Scientist: The target is a DUF1758 domain-containing protein from Trichonephila clavata: MESLRSWKLKRVGLRTSFMKTANVLKAELANVGFSVELVHEKFTKLQSVYSDIKILDEKILDLLAEVGKALESDIANEIENREVYSDDFITLSRQVSERLRISEEMDVEIKLNQGSSVSRDGIKQYRLLKIELKKFDGELINWLPF

The starting antibody Fv, numbered sequentially along each chain, is: VH: QVQLQESGAEVMKPGASVKISCKATGYVSILDIVEWMKQRPGGGLEYIGEIFPVDGNTYYNEKFKGKATFTADTSSNTAYMQLSSLTSEDSAVYYCARWNPSYTYWGQGTTLTVSS VL: DIELTQSPATLSVTPGDSVSLSCRASQSVDDYLHWYQQKSHEPPRLLIKYATTLQSGIPSRFSGSGSGTDFTLSINSVETEDFGMYFCGQDESQLITFGGGTKLEIK

The predicted pose of the binder on its target:
């Protein structure tokens, strides 16, 4: 069985990967003509890494909750520290969703004005990413106590 | 070989603050988890807390909250501990230690003397 | 807090003797108990990790046993370089704690 610090160190590795991926995604989303393929790739990776972080979060909290292993203040500190990553994930997920909505509206308007065709491959990747974002939005609503 | 180099001995007056450094040097050095320990003369070891330098997260022993503050600079591979509002009770040798899966490296110790 | 109680406080031996040092935890620390040697004016040196695993570079005359609450450091045929302080430490809990130490001294 691995130690509390061994699990925390593994989680730091995942949190580092999360921050690196999030920064690349943020930088791409700041571009007017962002690559849908790159956004899809990085957001898919971000979701996977965040899912793995949550698994370790639960393991670490379970270890801290064992009798005599931590004070209530230690557990509160643990919860507070993890909120930084969950807040970043939620915020970035909303930003990806909003940028795709704006891009979709612009593509429809251009198509109506010019009558030109849009690349089928680009439309496919956009549609897949939109489905993934809707799935996340639904999961978030189910999580809220209301 | 990995070495932890602490800053030199300090003689301080009551009420002052001091900042002790811990730099990893030598072959391939990464400060993954840095732990800080206090050892009073003739006494045992006391854990102050730890810092994860990559993301800056810290944990403090309740006894040292408000006394000790940890920071780190990953570009220089250095961790820091600041001790504030010094009293004679703070006179001790302070160690940094690097936790590594399966063993721990220790700094040489920083002797702090707080006297009027 | 998980208290570690070391006994005896002092152990006087002649080189060549075999000795055992005790560390008792106030609650289970599983195998997250480590043994350190500290000589005068030096930092601690890790001897045994995870109760039983000998650290690289430590002589095979050192061994560790136990789990849960009762732990033993054994030195088979003490050498003159072995005299000094011995501490146990645990990192099972968020708060790391150490025993009060056993002084191994020449008789």

Colleague: All structures and binding effects here are computed predictions, not measurements.

Scientist: The first trial is VH Tyr59Ala/VL Ile96Lys. The tyrosine rests against target Asp74 and the isoleucine against target Arg5. What happens?

Colleague: The variant is expected to be a weaker binder, and it has no reliable pose. Lost tyrosine packing or a poor fit of lysine beside Arg5 could be responsible.

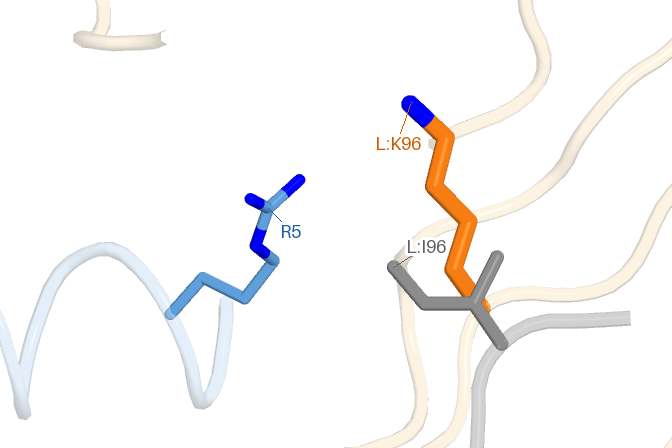
VL Ile96Lys beside target Arg5, with the old side chain gray, the new one orange and target residues blue. Throughout, dashed lines are the polar contacts of just the one model drawn; the text counts only contacts that most of the models share.

Scientist: What about VH Phe52Glu, where the ring lies against target Lys8 and Val12?

Colleague: That is predicted to be damaging. The new contacts are uncertain, but glutamate probably cannot replace the ring's nonpolar packing.

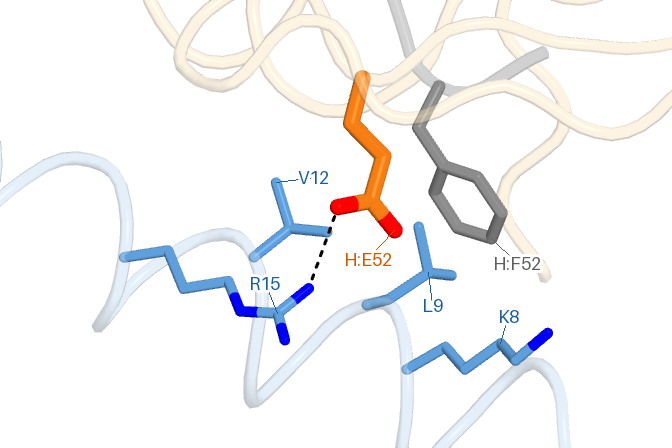
VH Phe52Glu with target Lys8, Leu9, Val12 and Arg15.

Scientist: And VH Tyr59Arg/VL Val29Ser/VL Asp91Asn?

Colleague: VH Tyr59 contacts target Asp74, VL Asp91 contacts target Arg5, and VL Val29 has no consistent partner. A weaker binder is expected. No dependable structure emerges, though removing a negative charge near Arg5 may contribute.

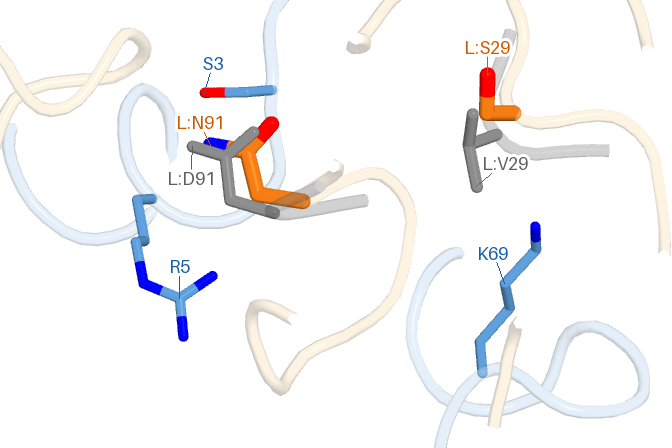
VL Asp91Asn/VL Val29Ser overlaid on the parent pose, with target Ser3, Arg5 and Lys69.

Scientist: VL Ser93 sits against target Lys69. How does Ser93Arg fare?

Colleague: It is predicted to be damaging. Its placement is unclear, but a bulky positive side chain may crowd or repel that lysine.

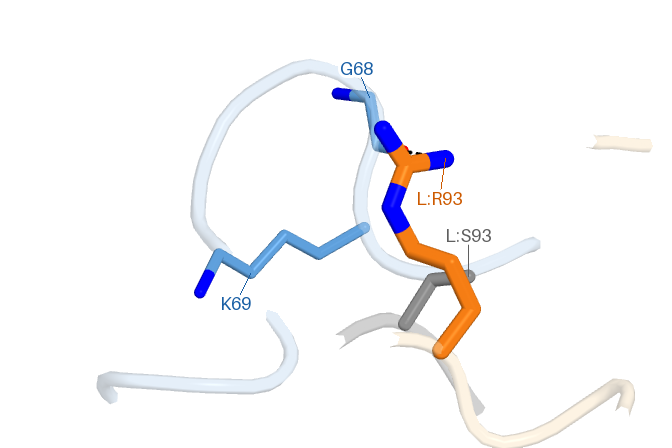
VL Ser93Arg with target Gly68 and Lys69.

Scientist: What does VH Asp32Trp/VH Tyr59His do? The aspartate grazes target Leu9, and the tyrosine meets target Asp74.

Colleague: This is expected to be a weaker binder, with no trustworthy pose to explain why. Each variant lacking VH Tyr59 does worse, which suggests it matters, although none changes it alone.

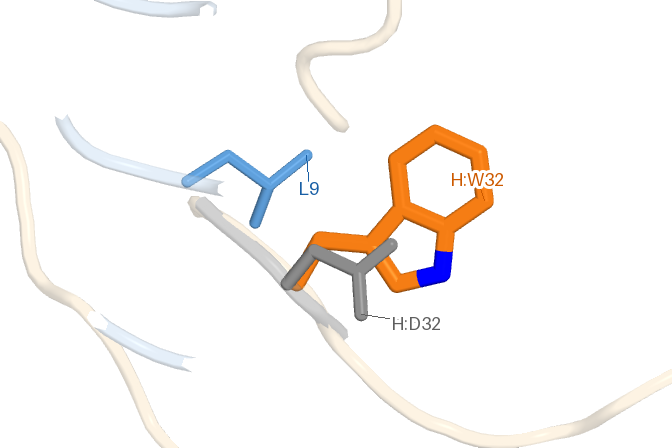
VH Asp32Trp overlaid on the parent pose, with target Leu9.

Scientist: Next is VH Asn100Thr/VL Asp31Lys/VL Glu92Lys. Of these, only VL Glu92 has steady contacts, forming a salt bridge with target Lys69 while lying near target Glu66.

Colleague: The variant is expected to be a much stronger binder and becomes the parent sequence. VL Lys92 forms a salt bridge with target Glu66, and both it and VL Ser93 now lean on target Val67 instead of Lys69. VH Thr100 brushes target Leu9, while VL Lys31 finds no steady partner. Turning repulsion into attraction at Glu66 is a plausible reason, though the trial does not separate the substitutions.

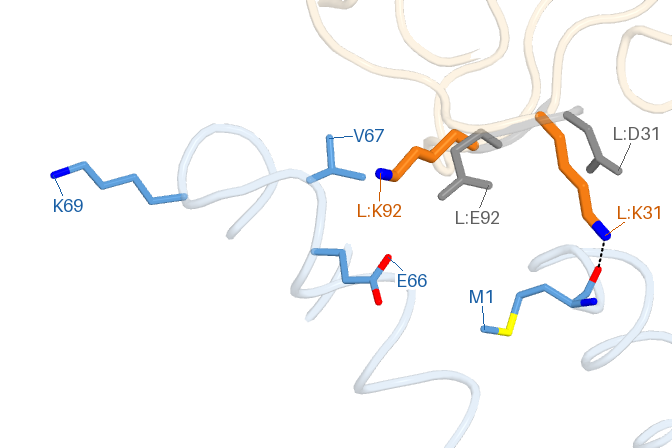
VL Glu92Lys/VL Asp31Lys with target Met1, Glu66, Val67 and Lys69.

Scientist: How about VH Phe52Glu/VH Asp55Phe/VL Gln94Lys?

Colleague: The phenylalanine covers target Lys8 and Val12, the aspartate bonds with target Arg15 and Tyr85, and the glutamine engages target Arg5, Lys8 and Asp74. Replacing them is predicted to be severely damaging. The pose is unresolved, but giving up ring packing and polar partners together is probably costly.

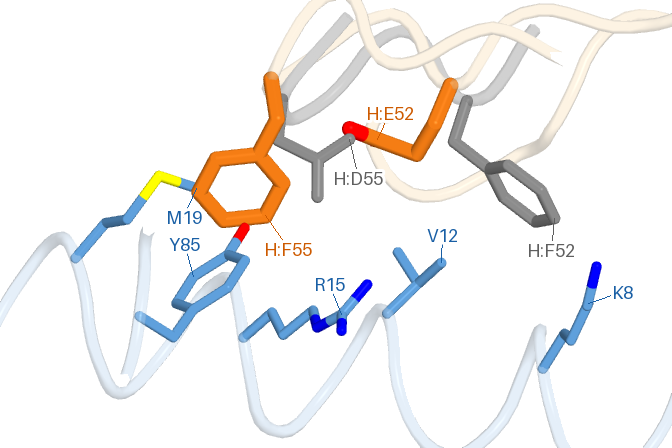
VH Asp55Phe/VH Phe52Glu overlaid on the parent pose, with target Lys8, Val12, Arg15 and Tyr85.

Scientist: And VH Thr100Asn/VH Pro101Glu/VL Gln55Glu? The threonine and proline skim target Leu9, the proline also skims target Ser6, and the glutamine has no stable contact.

Colleague: A much weaker binder is expected. With no reliable structure, the contacts cannot say which substitution is responsible.

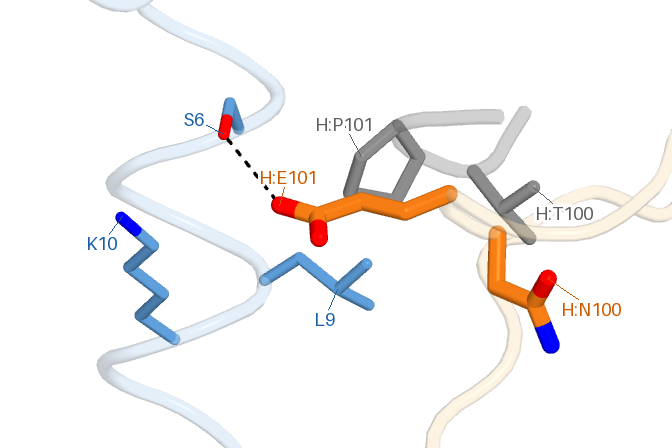
VH Pro101Glu/VH Thr100Asn with target Ser6, Leu9 and Lys10.

Scientist: VL Lys92 pairs with target Glu66 and rests on target Val67. What does Lys92Gln do?

Colleague: The substitution is predicted to be damaging. Glutamine loses the salt bridge and only grazes Val67, supporting the idea that this lysine contributes to the earlier gain.

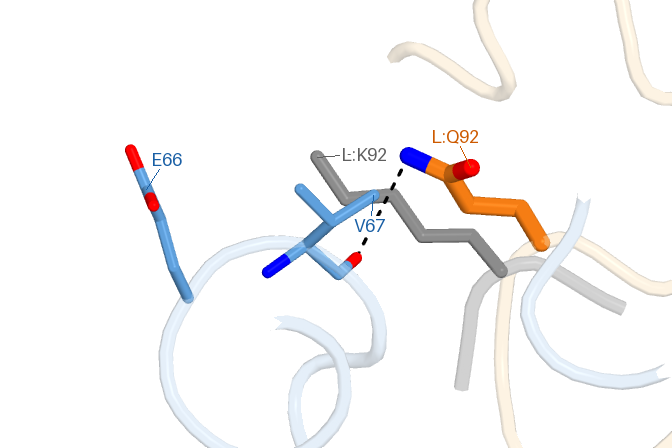
VL Lys92Gln with target Glu66 and Val67.

Scientist: What about VH Pro101Glu alone, where proline lightly touches target Ser6 and Leu9?

Colleague: It is predicted to be advantageous and joins the parent sequence. Glutamate makes the same faint contacts, so these do not explain the gain. Elsewhere, target Arg5 trades a salt bridge with VH Glu50 for one with VL Asp91. The earlier loss involving this substitution probably comes from its companions or from the combination.

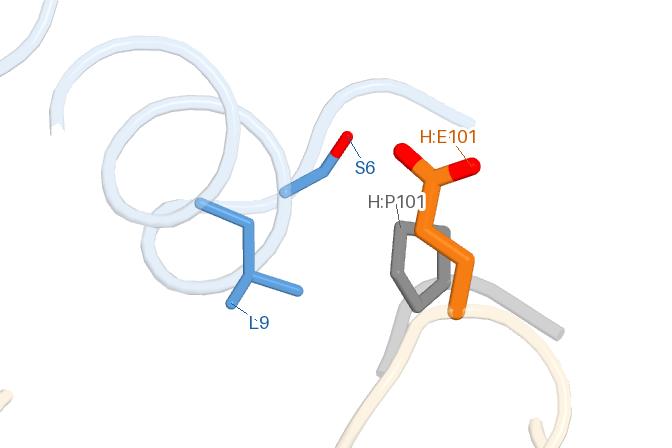
VH Pro101Glu with target Ser6 and Leu9.

Scientist: Next is VH Phe52Tyr/VL Tyr32Asn. The phenylalanine now sits against target Val12, and the VL tyrosine against target Ser3.

Colleague: This is expected to be a stronger binder, and both substitutions enter the parent sequence. VH Tyr52 keeps the Val12 packing and adds a hydrogen bond to target Lys8. VL Asn32 hardly reaches Ser3, but VL Tyr50 gains a hydrogen bond to it. Keeping the ring while adding a hydroxyl may help, though either substitution could carry the gain.

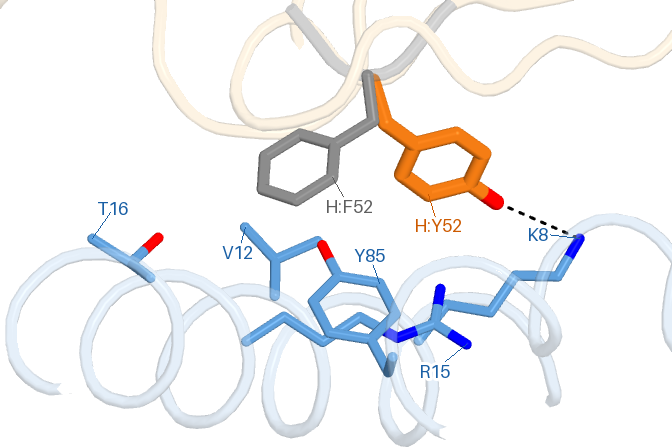
VH Phe52Tyr with target Lys8, Val12, Arg15, Thr16 and Tyr85.

Scientist: What of VH Glu35Val/VL Lys92Arg? The old residues form salt bridges with target Arg5 and Glu66, respectively.

Colleague: The pair is predicted to be damaging. Both bridges disappear: valine has no steady contact, and arginine merely brushes target Met1. Either loss could matter, and positive charge alone apparently does not secure the Glu66 pairing.

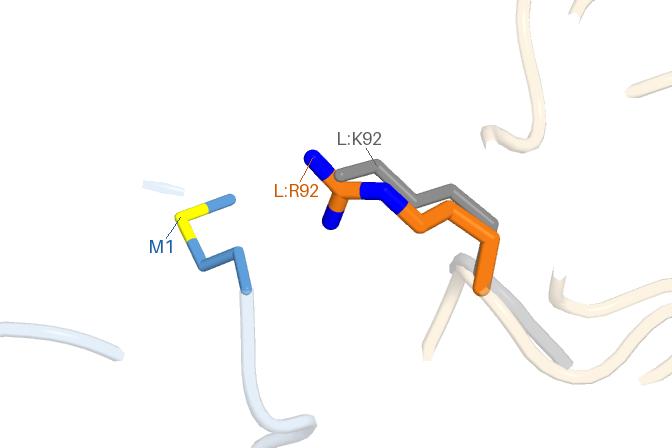
VL Lys92Arg with target Met1, the parent overlaid on the new pose.

Scientist: And VH Ile33Val/VL Asn32Arg? The isoleucine nestles against target Lys8 and Leu9, while the asparagine skims target Ser3.

Colleague: That variant is expected to be a much weaker binder. Valine keeps only Leu9, while arginine contacts target Met1 and Ser3. The pose shifts, and VH loses its salt bridge to target Lys8, its packing with Thr16 and its hydrogen bond to Tyr85. Those losses likely outweigh the new contacts.

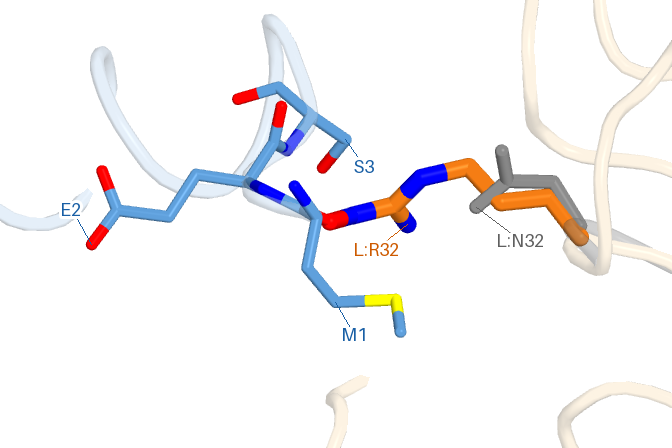
VL Asn32Arg with target Met1, Glu2 and Ser3, the parent overlaid on the new pose.

Scientist: How does VH Asp55His/VH Glu101Ala fare? Those residues currently hydrogen-bond to target Tyr85 and Ser6, respectively.

Colleague: It is predicted to be highly damaging. The new arrangement is uncertain, but removing both acidic hydrogen-bond acceptors is a reasonable suspect.

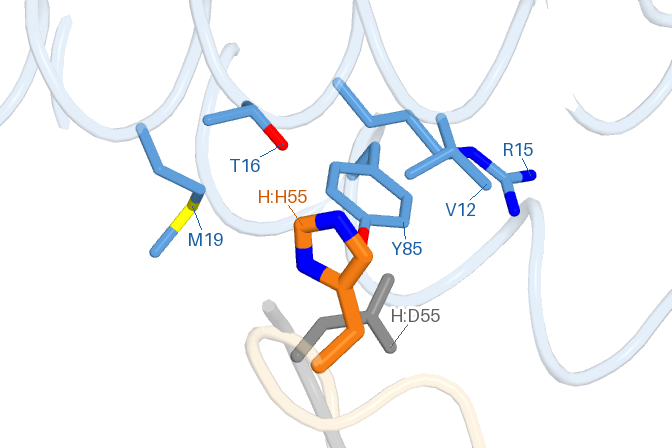
VH Asp55His with target Val12, Arg15, Thr16, Met19 and Tyr85.

Scientist: What about VH Val54Ala/VL Ile96Asp? The valine rests on target Thr16, and the isoleucine just reaches target Arg5.

Colleague: A much weaker binder is expected, even though aspartate forms a salt bridge with Arg5. Alanine only grazes target Val12 and Thr16, and VH Glu101 loses its bond to target Ser6. Reduced packing, or the cost of burying another charge, may exceed what the bridge offers.

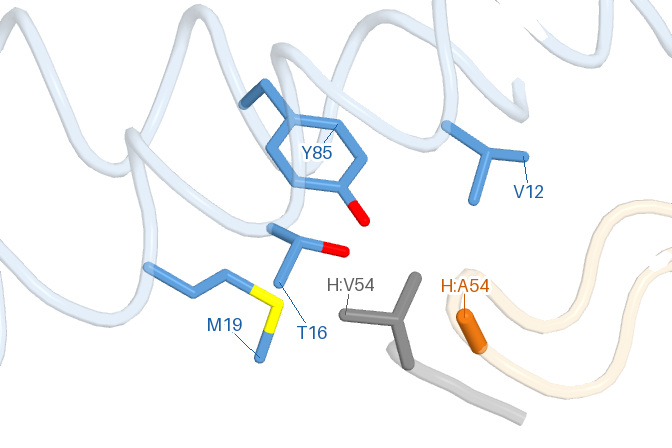
VH Val54Ala with target Val12, Thr16, Met19 and Tyr85.

Scientist: Which design comes out best overall?

Colleague: The one carrying VH Phe52Tyr/Asn100Thr/Pro101Glu and VL Asp31Lys/Tyr32Asn/Glu92Lys. Its interface is confidently modelled, and it is expected to be a much stronger binder than the starting design: VH: QVQLQESGAEVMKPGASVKISCKATGYVSILDIVEWMKQRPGGGLEYIGEIYPVDGNTYYNEKFKGKATFTADTSSNTAYMQLSSLTSEDSAVYYCARWTESYTYWGQGTTLTVSS VL: DIELTQSPATLSVTPGDSVSLSCRASQSVDKNLHWYQQKSHEPPRLLIKYATTLQSGIPSRFSGSGSGTDFTLSINSVETEDFGMYFCGQDKSQLITFGGGTKLEIK

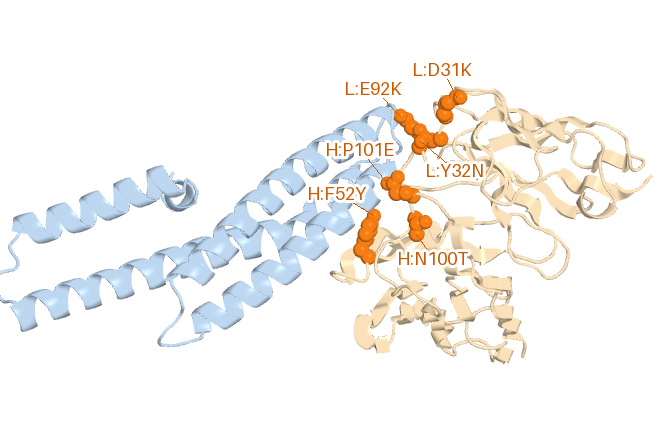
The final complex, with the target pale blue, the binder pale orange and side chains that differ from the start as orange spheres.

Scientist: So what does this target want from a binder?

Colleague: The predictions favor well-placed opposite charges along its helices: VH Glu35 and VL Asp91 at target Arg5, VH Glu50 at target Lys8, and VL Lys92 at target Glu66. They favor an aromatic ring at VH position 52 over target Val12, with tyrosine also reaching Lys8. The best design keeps nonpolar packing from VH Ile33, Val54 and Trp99, and hydrogen bonds from VH Asp55, Tyr59 and Glu101 and VL Gln94, though most of these are not tested individually.

They disfavor replacing that ring with an acid, putting arginine at VL position 93, or giving up VL Lys92. Combinations that shrink the packing side chains also fare poorly, even when they add a salt bridge elsewhere.